Substitutions in an antibody against a pentapeptide repeat protein

The binder covered a patch of loops on a pentapeptide repeat-containing protein from Actinomycetes. This surface was crowded with arginines and aspartates, interspersed with glycines and alanines, and included a valine and a histidine from late in the chain.

Target sequence: PDRSGADLAGADLRGADLRRADLRGTVLIGADLRRADLRGADLLGADTRGADLGGTDLRDALFLTRTQLDAARGDRVTHLPAWADRPAHWPA

The binder was an antibody Fv, which began as: VH: EVQLQQSGGELAKPGASVKMSCKSSGYTFTRFFMHWAKQAAGAGLEWIGYINTDNGDAAYNAAFKGKATLAADKSSSTAYMAAAALTSEDSAVYYCAREDKGKLAYWGQGTTLTVSS VL: DVLMTQAPLTLPVSLGDQASISCRSSQAVVFPNGINHVEWYLQKPGQSPALLIYKASNRFSGVPDRFSGSGSGTDFTLKISRVEAEDLGVYYCFQTLHEPETFGGGTKLEIK

Predicted structure:
């Protein structure tokens, strides 16, 4: 789905199917993305501060940055693209 | 119609292992996480963990880490829970439950495990 | 772990009575967006648990309007305005904010 530029701060997106979604510039501050599917989603310029990525699938996410991961929370079952190291502050 | 059909009851000896199944129908198996819960006789419900049915990644309640193992088979739309090194404390009804937007809206009928003393 | 404490443990009622069940969490179960991550389940005799209420106060699809949930933070309540025979069983609260997710100990609703 096209969510470009949307204000989704605090949104409950648990389990959402966001595969290949257009999330460019989307405000995801404090959003609950636990167990959401973001495979192939375009995250260019998305604001992920305080988002919860526990169990989220981010494989093949486009324009995902280390800064976006560091600003968010994840867990040991957050599925990251191959290039991404798991932020140290995420639980093991 | 969403259905979760769990495998039949098990009788096991202490020290053995068991693997129980939860077969899904009526929906796309890989689009929803599967949770598992334990209910010992006369006791309440205890959350075991969940599994991503598409990629197999699982999260566990620490109380069950090393005891329970969750797995998923996409080709048969079936989730599994195995339990090892059984004791009488593992005797319980075990449920699978499909998550729908964060809530456990659909439950299997339960699998009764009895571990002889 | 977040402890979910239910009261009473057993609630005897006559059919048609109002019933009230409380659930207290040892930590706040509110997400930063303000949503209270508490659910209520009913397990009828011989059956699997069934979802009644999510996000503390939202009735799940098909749940009769005699069921209502309320509360915030650490204190939550399930009310049944007029108990029917089909409402008998064990009620569980459940929090989904903190891992491990945890159930309350249950409240058995039974006939006097």
């Amino acid at each position: 789905p096209d969510r470009s530029g949307a204000d989704l701060a605090g949104a409950d997106l648990r389990g959402a199917d966001l595969r290949r979604a257009d999330l460019r510039g989307t405000v995801l501050i404090g959003a609950d993305l636990r167990r959401a599917d973001l495979r192939g989603a375009d995250l260019l310029g998305a604001d992920t501060r305080g988002a919860d990525l526990g169990g989220t699938d981010l494989r093949d996410a486009l324009f995902l940055t280390r800064t976006q991961l560091d600003a968010a929370r994840g867990d040991r079952v957050t599925h990251l693209p191959a290039w991404a190291d798991r932020p140290a502050h995420w639980p093991a | 119609e969403v259905q979760l059909q769990q495998s039949g009851g098990e009788l096991a000896k202490p020290g053995a292992s068991v693997k129980m199944s939860c077969k899904s129908s009526g929906y796309t198996f890989t689009r929803f996480f599967m949770h598992w819960a334990k209910q010992a006789a006369g006791a309440g419900l205890e959350w075991i963990g969940y599994i991503n049915t598409d990629n197999g990644d699982a999260a566990y309640n620490a109380a069950f880490k090393g005891k329970a193992t969750l797995a998923a088979d996409k080709s048969s739309s079936t989730a599994y829970m195995a339990a090892a090194a059984l004791t009488s404390e593992d005797s319980a009804v075990y449920y699978c439950a499909r998550e729908d937007k964060g809530k456990l809206a659909y439950w299997g009928q339960g699998t009764t495990l009895t571990v002889s003393s | 772990d977040v402890l979910m404490t239910q009261a009473p443990l057993t609630l005897p009622v006559s059919l048609g009575d109002q019933a009230s069940i409380s659930c207290r969490s040892s930590q706040a179960v509110v997400f930063p967006n303000g949503i209270n991550h508490v659910e209520w389940y009913l397990q009828k005799p011989g059956q699997s648990p069934a979802l009644l209420i999510y996000k503390a106060s939202n009735r799940f699809s098909g749940v009769p309007d005699r069921f209502s949930g309320s509360g915030s933070g650490t204190d939550f309540t399930l009310k049944i305005s007029r108990v029917e025979a089909e409402d008998l069983g064990v009620y569980y609260c459940f929090q989904t904010l903190h891992e491990p997710e945890t159930f309350g100990g249950g409240t058995k609703l039974e006939i006097k």

Every effect described here came from comparing predicted interfaces, so structures and outcomes alike were computed rather than measured. Heavy and light chain residues carry the prefixes H: and L:, and target residues carry none. Numbering runs sequentially along each chain and follows no antibody scheme.

In the starting model, H:Phe33, H:Tyr50 and H:Glu99 gathered around Arg35, with the glutamate forming a salt bridge. H:Asp54 paired with Arg39 and Arg59, H:Arg31 with Asp17, and L:Lys55 with Asp12, while L:Phe31 lay across Gly30, Ala31, Asp32 and Asp52. Each mutant was built on the best design so far, called the current lead, and compared with it.

1. Relative to the starting design, L:P32K made the predicted interaction weaker. L:Pro32, in CDR-L1, had no stable contact with the target, and the lysine mutant could not be placed with confidence, so contacts did not explain the loss. Proline restricts the backbone and may have helped position its neighbour L:Phe31.

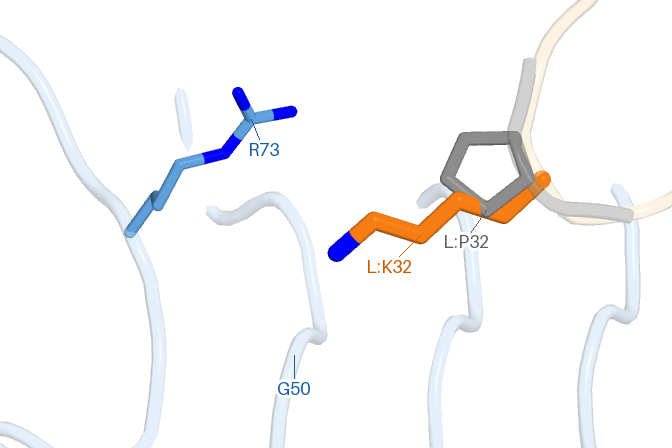
L:P32K is shown with Gly50 and Arg73, with the old side chain in gray, the new one in orange and target residues in blue. Throughout, dashed lines are the polar contacts of just the one model drawn; the description keeps to bonds found in a majority of the models.

2. H:D57G was predicted to enhance binding. In CDR-H2, H:Asp57 had rested against Val77 and hydrogen bonded to His79, whereas glycine only grazed Val77. L:Phe31 also lost its contact with Asp52. Fewer contacts hardly explained a gain, but holding a carboxylate against a nonpolar valine may have cost more than the hydrogen bond repaid. This mutant became the current lead.

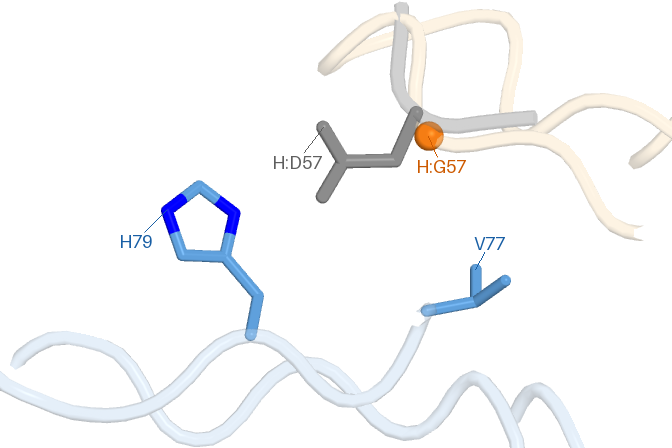
H:D57G is shown with Val77 and His79.

3. For the L:T96S mutant, modelled binding deteriorated sharply. L:Thr96, in CDR-L3, had hydrogen bonded to Arg14 and, through its backbone, to Arg34. With serine, no reliable complex emerged. Serine keeps the hydroxyl but lacks the methyl group, which suggested that threonine's particular shape mattered.

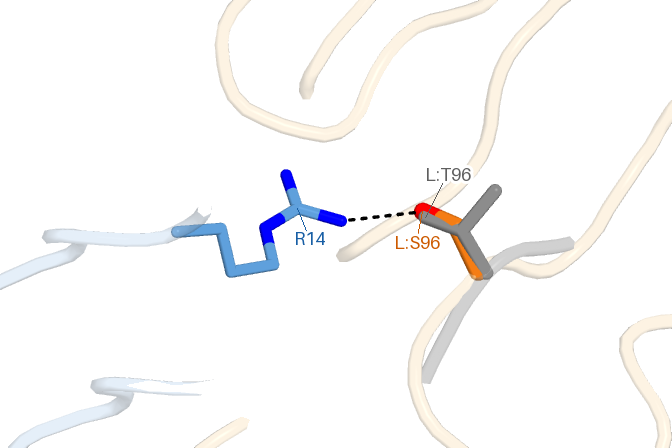
L:T96S is shown with Arg14.

4. L:I35P came out about equivalent to the current lead in the prediction. L:Ile35, in CDR-L1, had brushed Asp12, and proline lightly touched both Gly10 and Asp12. Nearby, L:Asn33 lost its packing and hydrogen bond with Gly10, apparently at little net cost. The substitution was not kept.

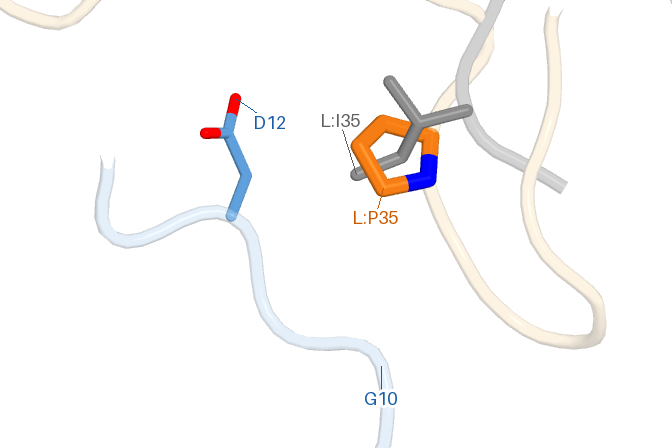
L:I35P is shown with Gly10 and Asp12.

5. Compared with the current lead, H:G102A made the computed interaction far weaker. H:Gly102, in CDR-H3, had sat just within reach of Arg14 and Arg35, and the alanine mutant had no dependable binding arrangement. There may have been no room for a methyl group, or the loop may have needed backbone angles that favor glycine.

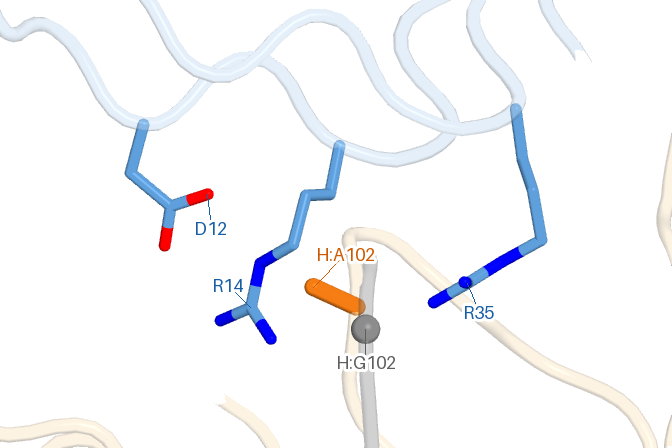
H:G102A is shown with Asp12, Arg14 and Arg35.

6. The prediction for H:R31Y was greatly reduced binding. In the current lead, H:Arg31 of CDR-H1 lay against Asp17 and Arg19 and formed salt bridges with Asp17 and Asp37, despite the nearby positive charges of Arg19 and Arg39. The tyrosine mutant's placement was uncertain. A neutral ring presumably could not replace those salt bridges.

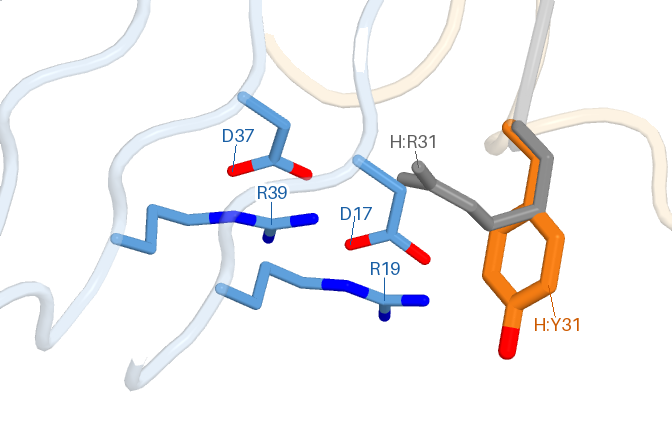
H:R31Y is shown with Asp17, Arg19, Asp37 and Arg39.

7. With H:F33Q, expected binding fell steeply. H:Phe33, in CDR-H1, had pressed against Arg35, and glutamine gave no trustworthy model of the complex. An aromatic ring offers arginine a broad, flat surface, which a flexible polar amide probably could not supply.

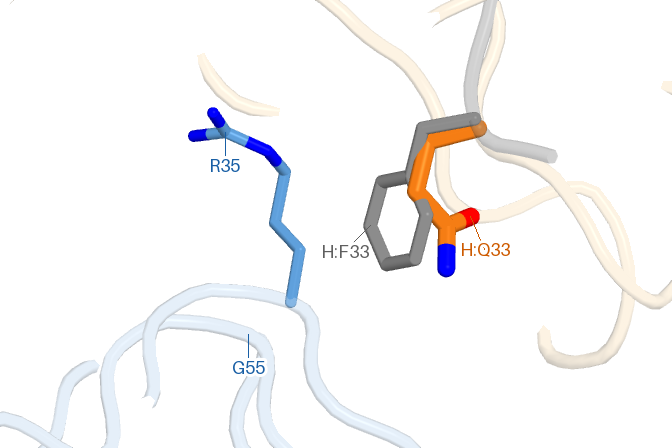
H:F33Q is shown with Arg35 and Gly55.

8. Set against the current lead, L:T96Q was computed to be far worse. Glutamine retained both the hydrogen bond to Arg14 and the backbone bond to Arg34, so the contacts left the loss unexplained. Together with the serine result, this suggested that the site needed threonine's compact, branched shape as well as its polarity.

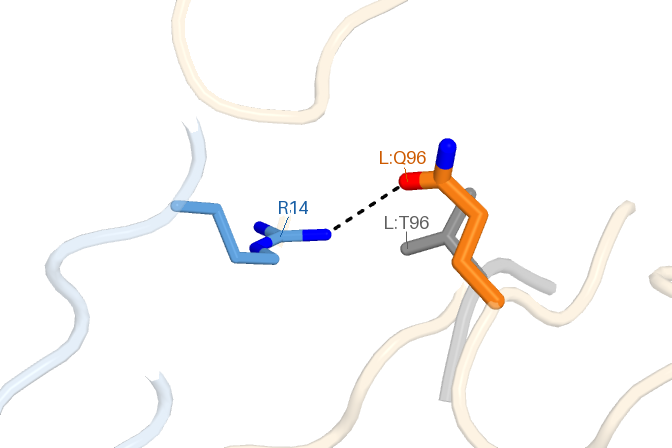
L:T96Q is shown with Arg14.

9. H:R31K weakened the predicted interaction relative to the current lead. Lysine kept the positive charge but lost arginine's packing and its salt bridges to Asp17 and Asp37, while remaining near the like charge of Arg19. Arginine's longer reach and broad guanidinium group seemed necessary to engage the aspartates.

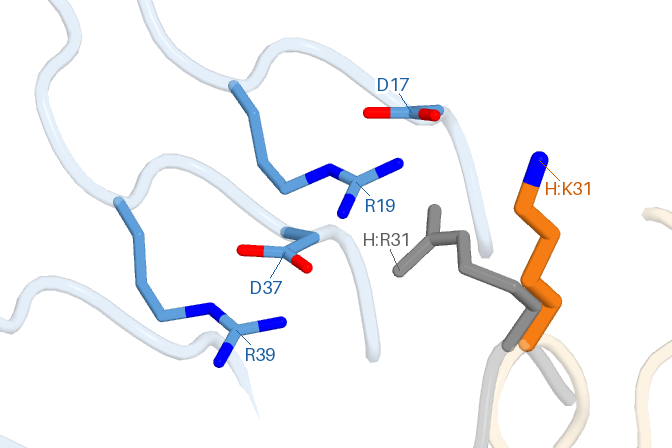
H:R31K is shown with Asp17, Arg19, Asp37 and Arg39.

10. H:A58S was predicted to do little to binding. H:Ala58, in CDR-H2, had made glancing contact with Val77, and serine merely skimmed Arg76 and Val77. The added hydroxyl appeared to find no useful partner, and alanine stayed.

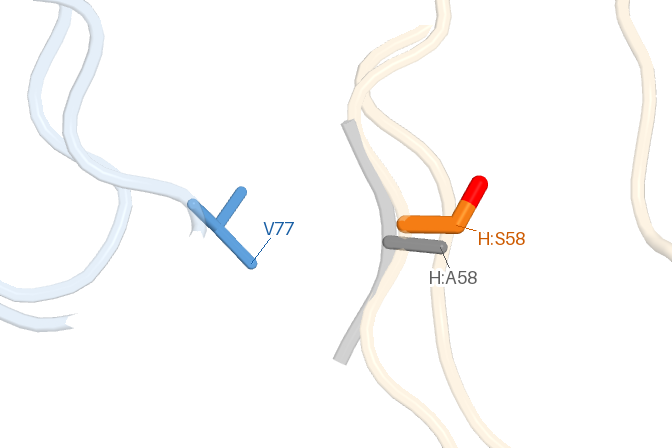
H:A58S is shown with Val77.

11. For the L:E101S mutant, modelled binding persisted essentially unchanged. L:Glu101, in CDR-L3, had formed a salt bridge with Arg35, whereas serine made no lasting contact. The bridge may have been dispensable because H:Glu99 also paired with that arginine. The current lead was retained.

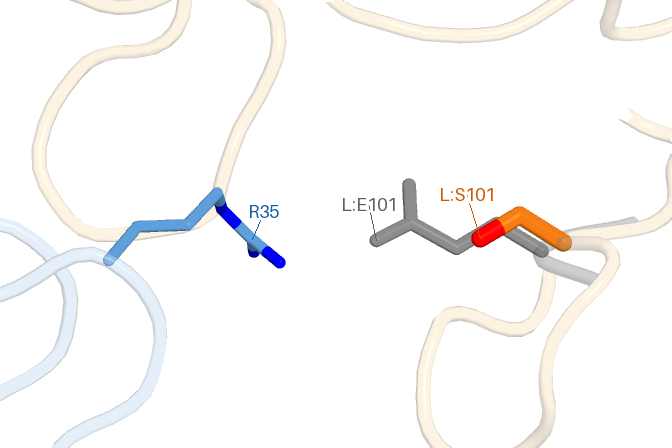
L:E101S is shown with Arg35.

12. H:H35L fared far worse than the current lead in the calculation. H:His35, in CDR-H1, had only a marginal contact with Arg35, yet the leucine mutant could not be positioned reliably. So slight a contact did not account for the result, and the histidine may instead have supported the binder residues around Arg35.

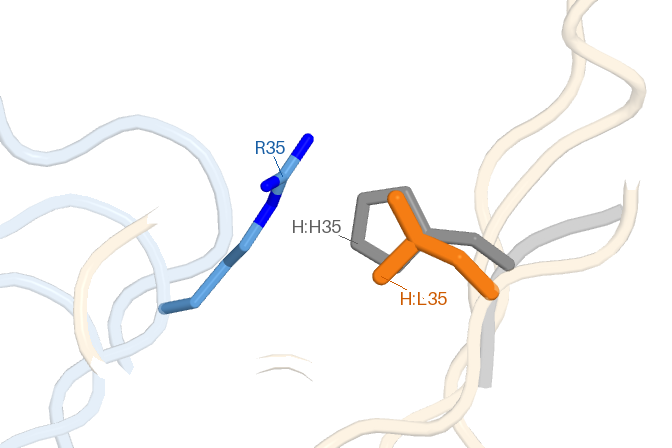
H:H35L is shown with Arg35.

13. Relative to the current lead, H:R31I made the modelled interaction much weaker. Isoleucine only brushed Arg19 and formed neither of arginine's salt bridges. A new hydrogen bond from the H:Gly102 backbone to Arg14 did not make up the difference. Aromatic, cationic and aliphatic replacements had now all fallen short, pointing to a specific need for arginine.

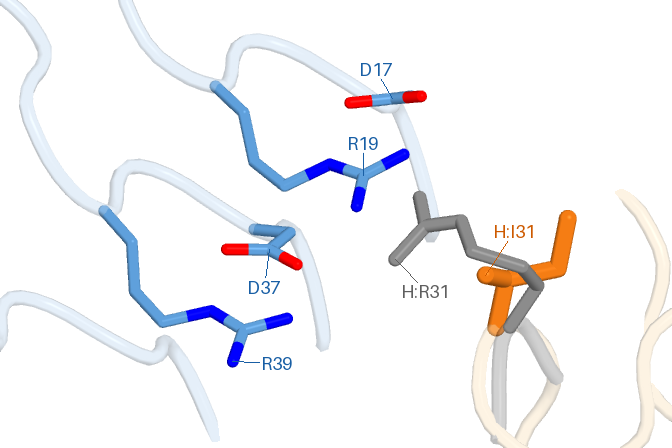
H:R31I is shown with Asp17, Arg19, Asp37 and Arg39.

14. The prediction for L:E99L was enhanced binding. L:Glu99, in CDR-L3, had held its negative charge near Asp75. Leucine scarcely touched that aspartate, so relief of repulsion was the likeliest explanation. Elsewhere, L:Phe31 regained Asp52 and L:His37 settled against Arg14, while L:Lys55 came near the like charge of Arg14 and L:Thr96 lost its hydrogen bond to it. The substitution was carried forward alongside H:D57G.

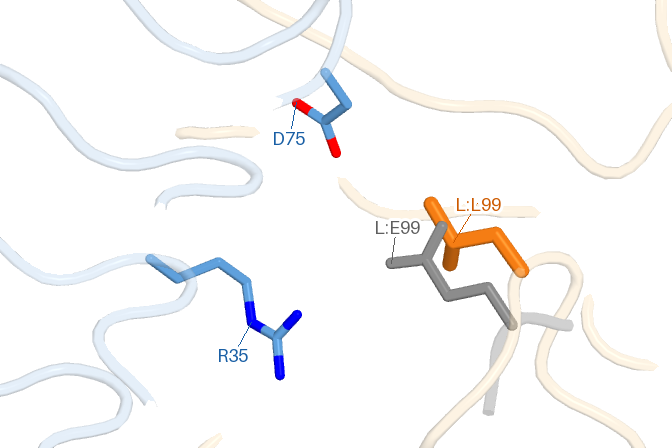
L:E99L is shown with Arg35 and Asp75.

15. With H:G57L, expected binding improved. Where glycine had barely reached Val77, leucine packed against both Val77 and His79, although H:Asn55 lost a hydrogen bond to the target's Asp57. The progression from aspartate to glycine to leucine suggested two separate benefits, first removing a charge and then adding nonpolar contact. Leucine replaced glycine in the current lead.

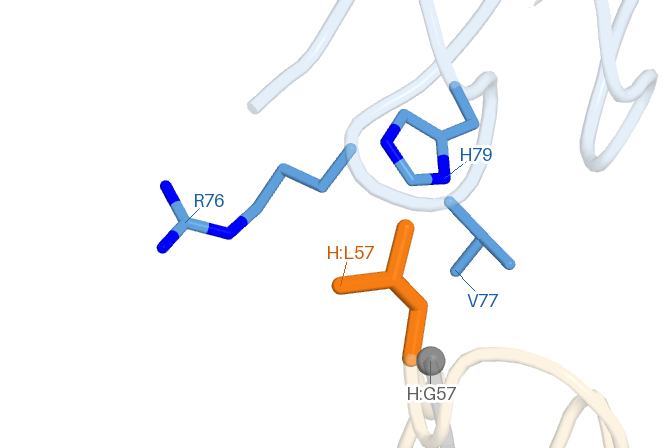
H:G57L is shown with Arg76, Val77 and His79.

16. H:T53P+L:H37Y was computed to be better than the current lead. Neither H:Thr53 nor its proline replacement in CDR-H2 made steady target contact. In CDR-L1, L:His37 had packed against and hydrogen bonded to Arg14, whereas the larger tyrosine spanned Asp12, Arg14 and Asp32 and hydrogen bonded to Asp32. H:Gly102 also gained a backbone bond to Arg14, and L:Lys55 gained packing against Asp12. The contacts pointed toward tyrosine, but proline could have stiffened its loop, so neither could be credited alone. Both were kept.

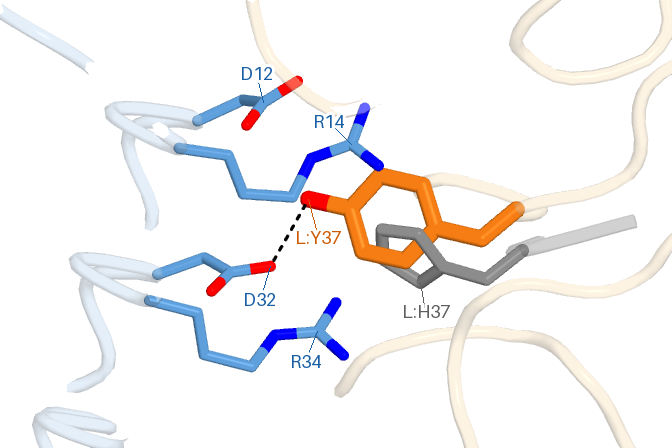
L:H37Y is shown with Asp12, Arg14, Asp32 and Arg34.

17. Compared with the current lead, L:Y37F made the predicted interaction weaker. Phenylalanine still lay against Arg14 but lost the packing with Asp12 and Asp32 and the hydrogen bond to Asp32. The bond from H:Gly102 to Arg14 also disappeared. Because only the hydroxyl had been removed, this mutant supported a role for that group, though it left the contribution of H:Pro53 unknown. Tyrosine stayed.

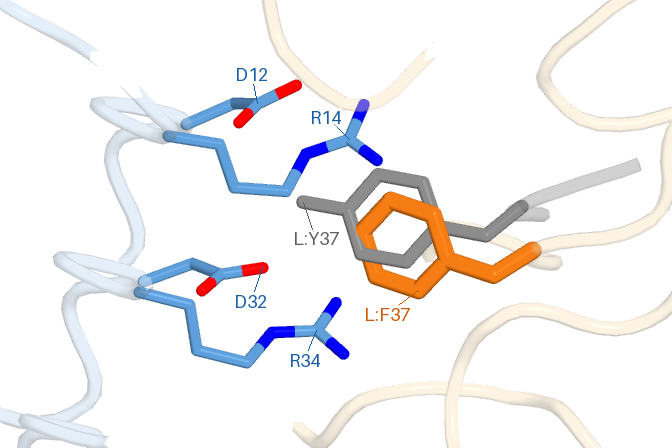
L:Y37F is shown with Asp12, Arg14, Asp32 and Arg34.

18. H:N55R was predicted to reduce binding severely. H:Asn55, in CDR-H2, had rested against His79 and hydrogen bonded to it. Arginine kept both interactions but also pressed against the positively charged Arg59, and H:Leu57 lost its packing with Val77 and His79. Repulsion and disturbance of the leucine probably both contributed, and asparagine was retained.

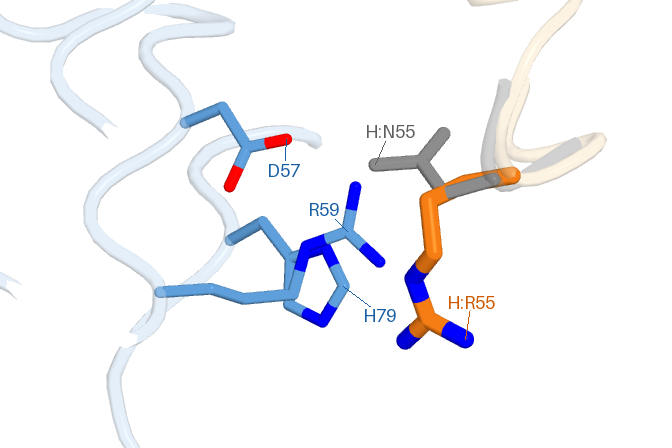
H:N55R is shown with the target's Asp57, Arg59 and His79.

The best design overall was mutant 16, which differed from the start by H:T53P+H:D57L+L:H37Y+L:E99L. It was predicted to bind far better than the starting design, and its interface was modelled with confidence.

Final sequence: VH: EVQLQQSGGELAKPGASVKMSCKSSGYTFTRFFMHWAKQAAGAGLEWIGYINPDNGLAAYNAAFKGKATLAADKSSSTAYMAAAALTSEDSAVYYCAREDKGKLAYWGQGTTLTVSS VL: DVLMTQAPLTLPVSLGDQASISCRSSQAVVFPNGINYVEWYLQKPGQSPALLIYKASNRFSGVPDRFSGSGSGTDFTLKISRVEAEDLGVYYCFQTLHLPETFGGGTKLEIK

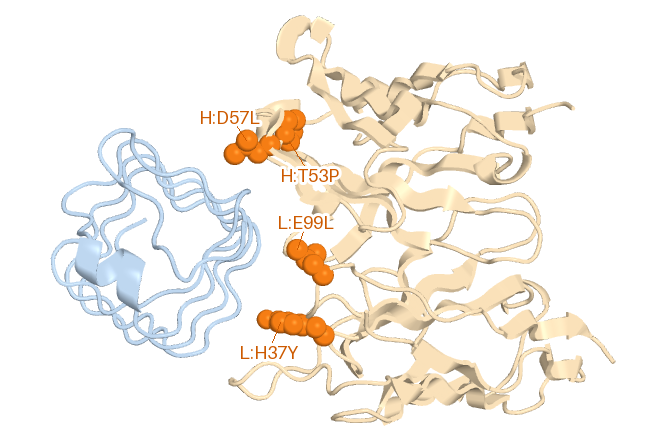
The whole final complex is shown with the target in pale blue, the binder in pale orange and the side chains that differ from the start as orange spheres.

Taken together, the predictions favored a binder that met this charged surface with closely matched shapes. They favored keeping H:Arg31 opposite Asp17, the aromatic H:Phe33 against Arg35 and the compact L:Thr96 beside Arg34, along with H:His35, H:Gly102 and L:Pro32, which mattered despite little or no direct contact. H:Tyr50 and H:Glu99 at Arg35, H:Asp54 at Arg39 and Arg59, L:Phe31 at Ala31 and Asp32, and L:Lys55 at Asp12 also formed part of the modelled interface, but were never varied.

The predictions further favored a nonpolar side chain such as H:Leu57 over Val77 and His79, an uncharged one such as L:Leu99 near Asp75, and the hydroxyl-bearing ring of L:Tyr37 reaching Asp32. They disfavored an acidic residue beside Val77 or Asp75, a long positive side chain in place of H:Asn55 near Arg59, and even conservative substitutions at H:Arg31, H:Gly102 and L:Thr96.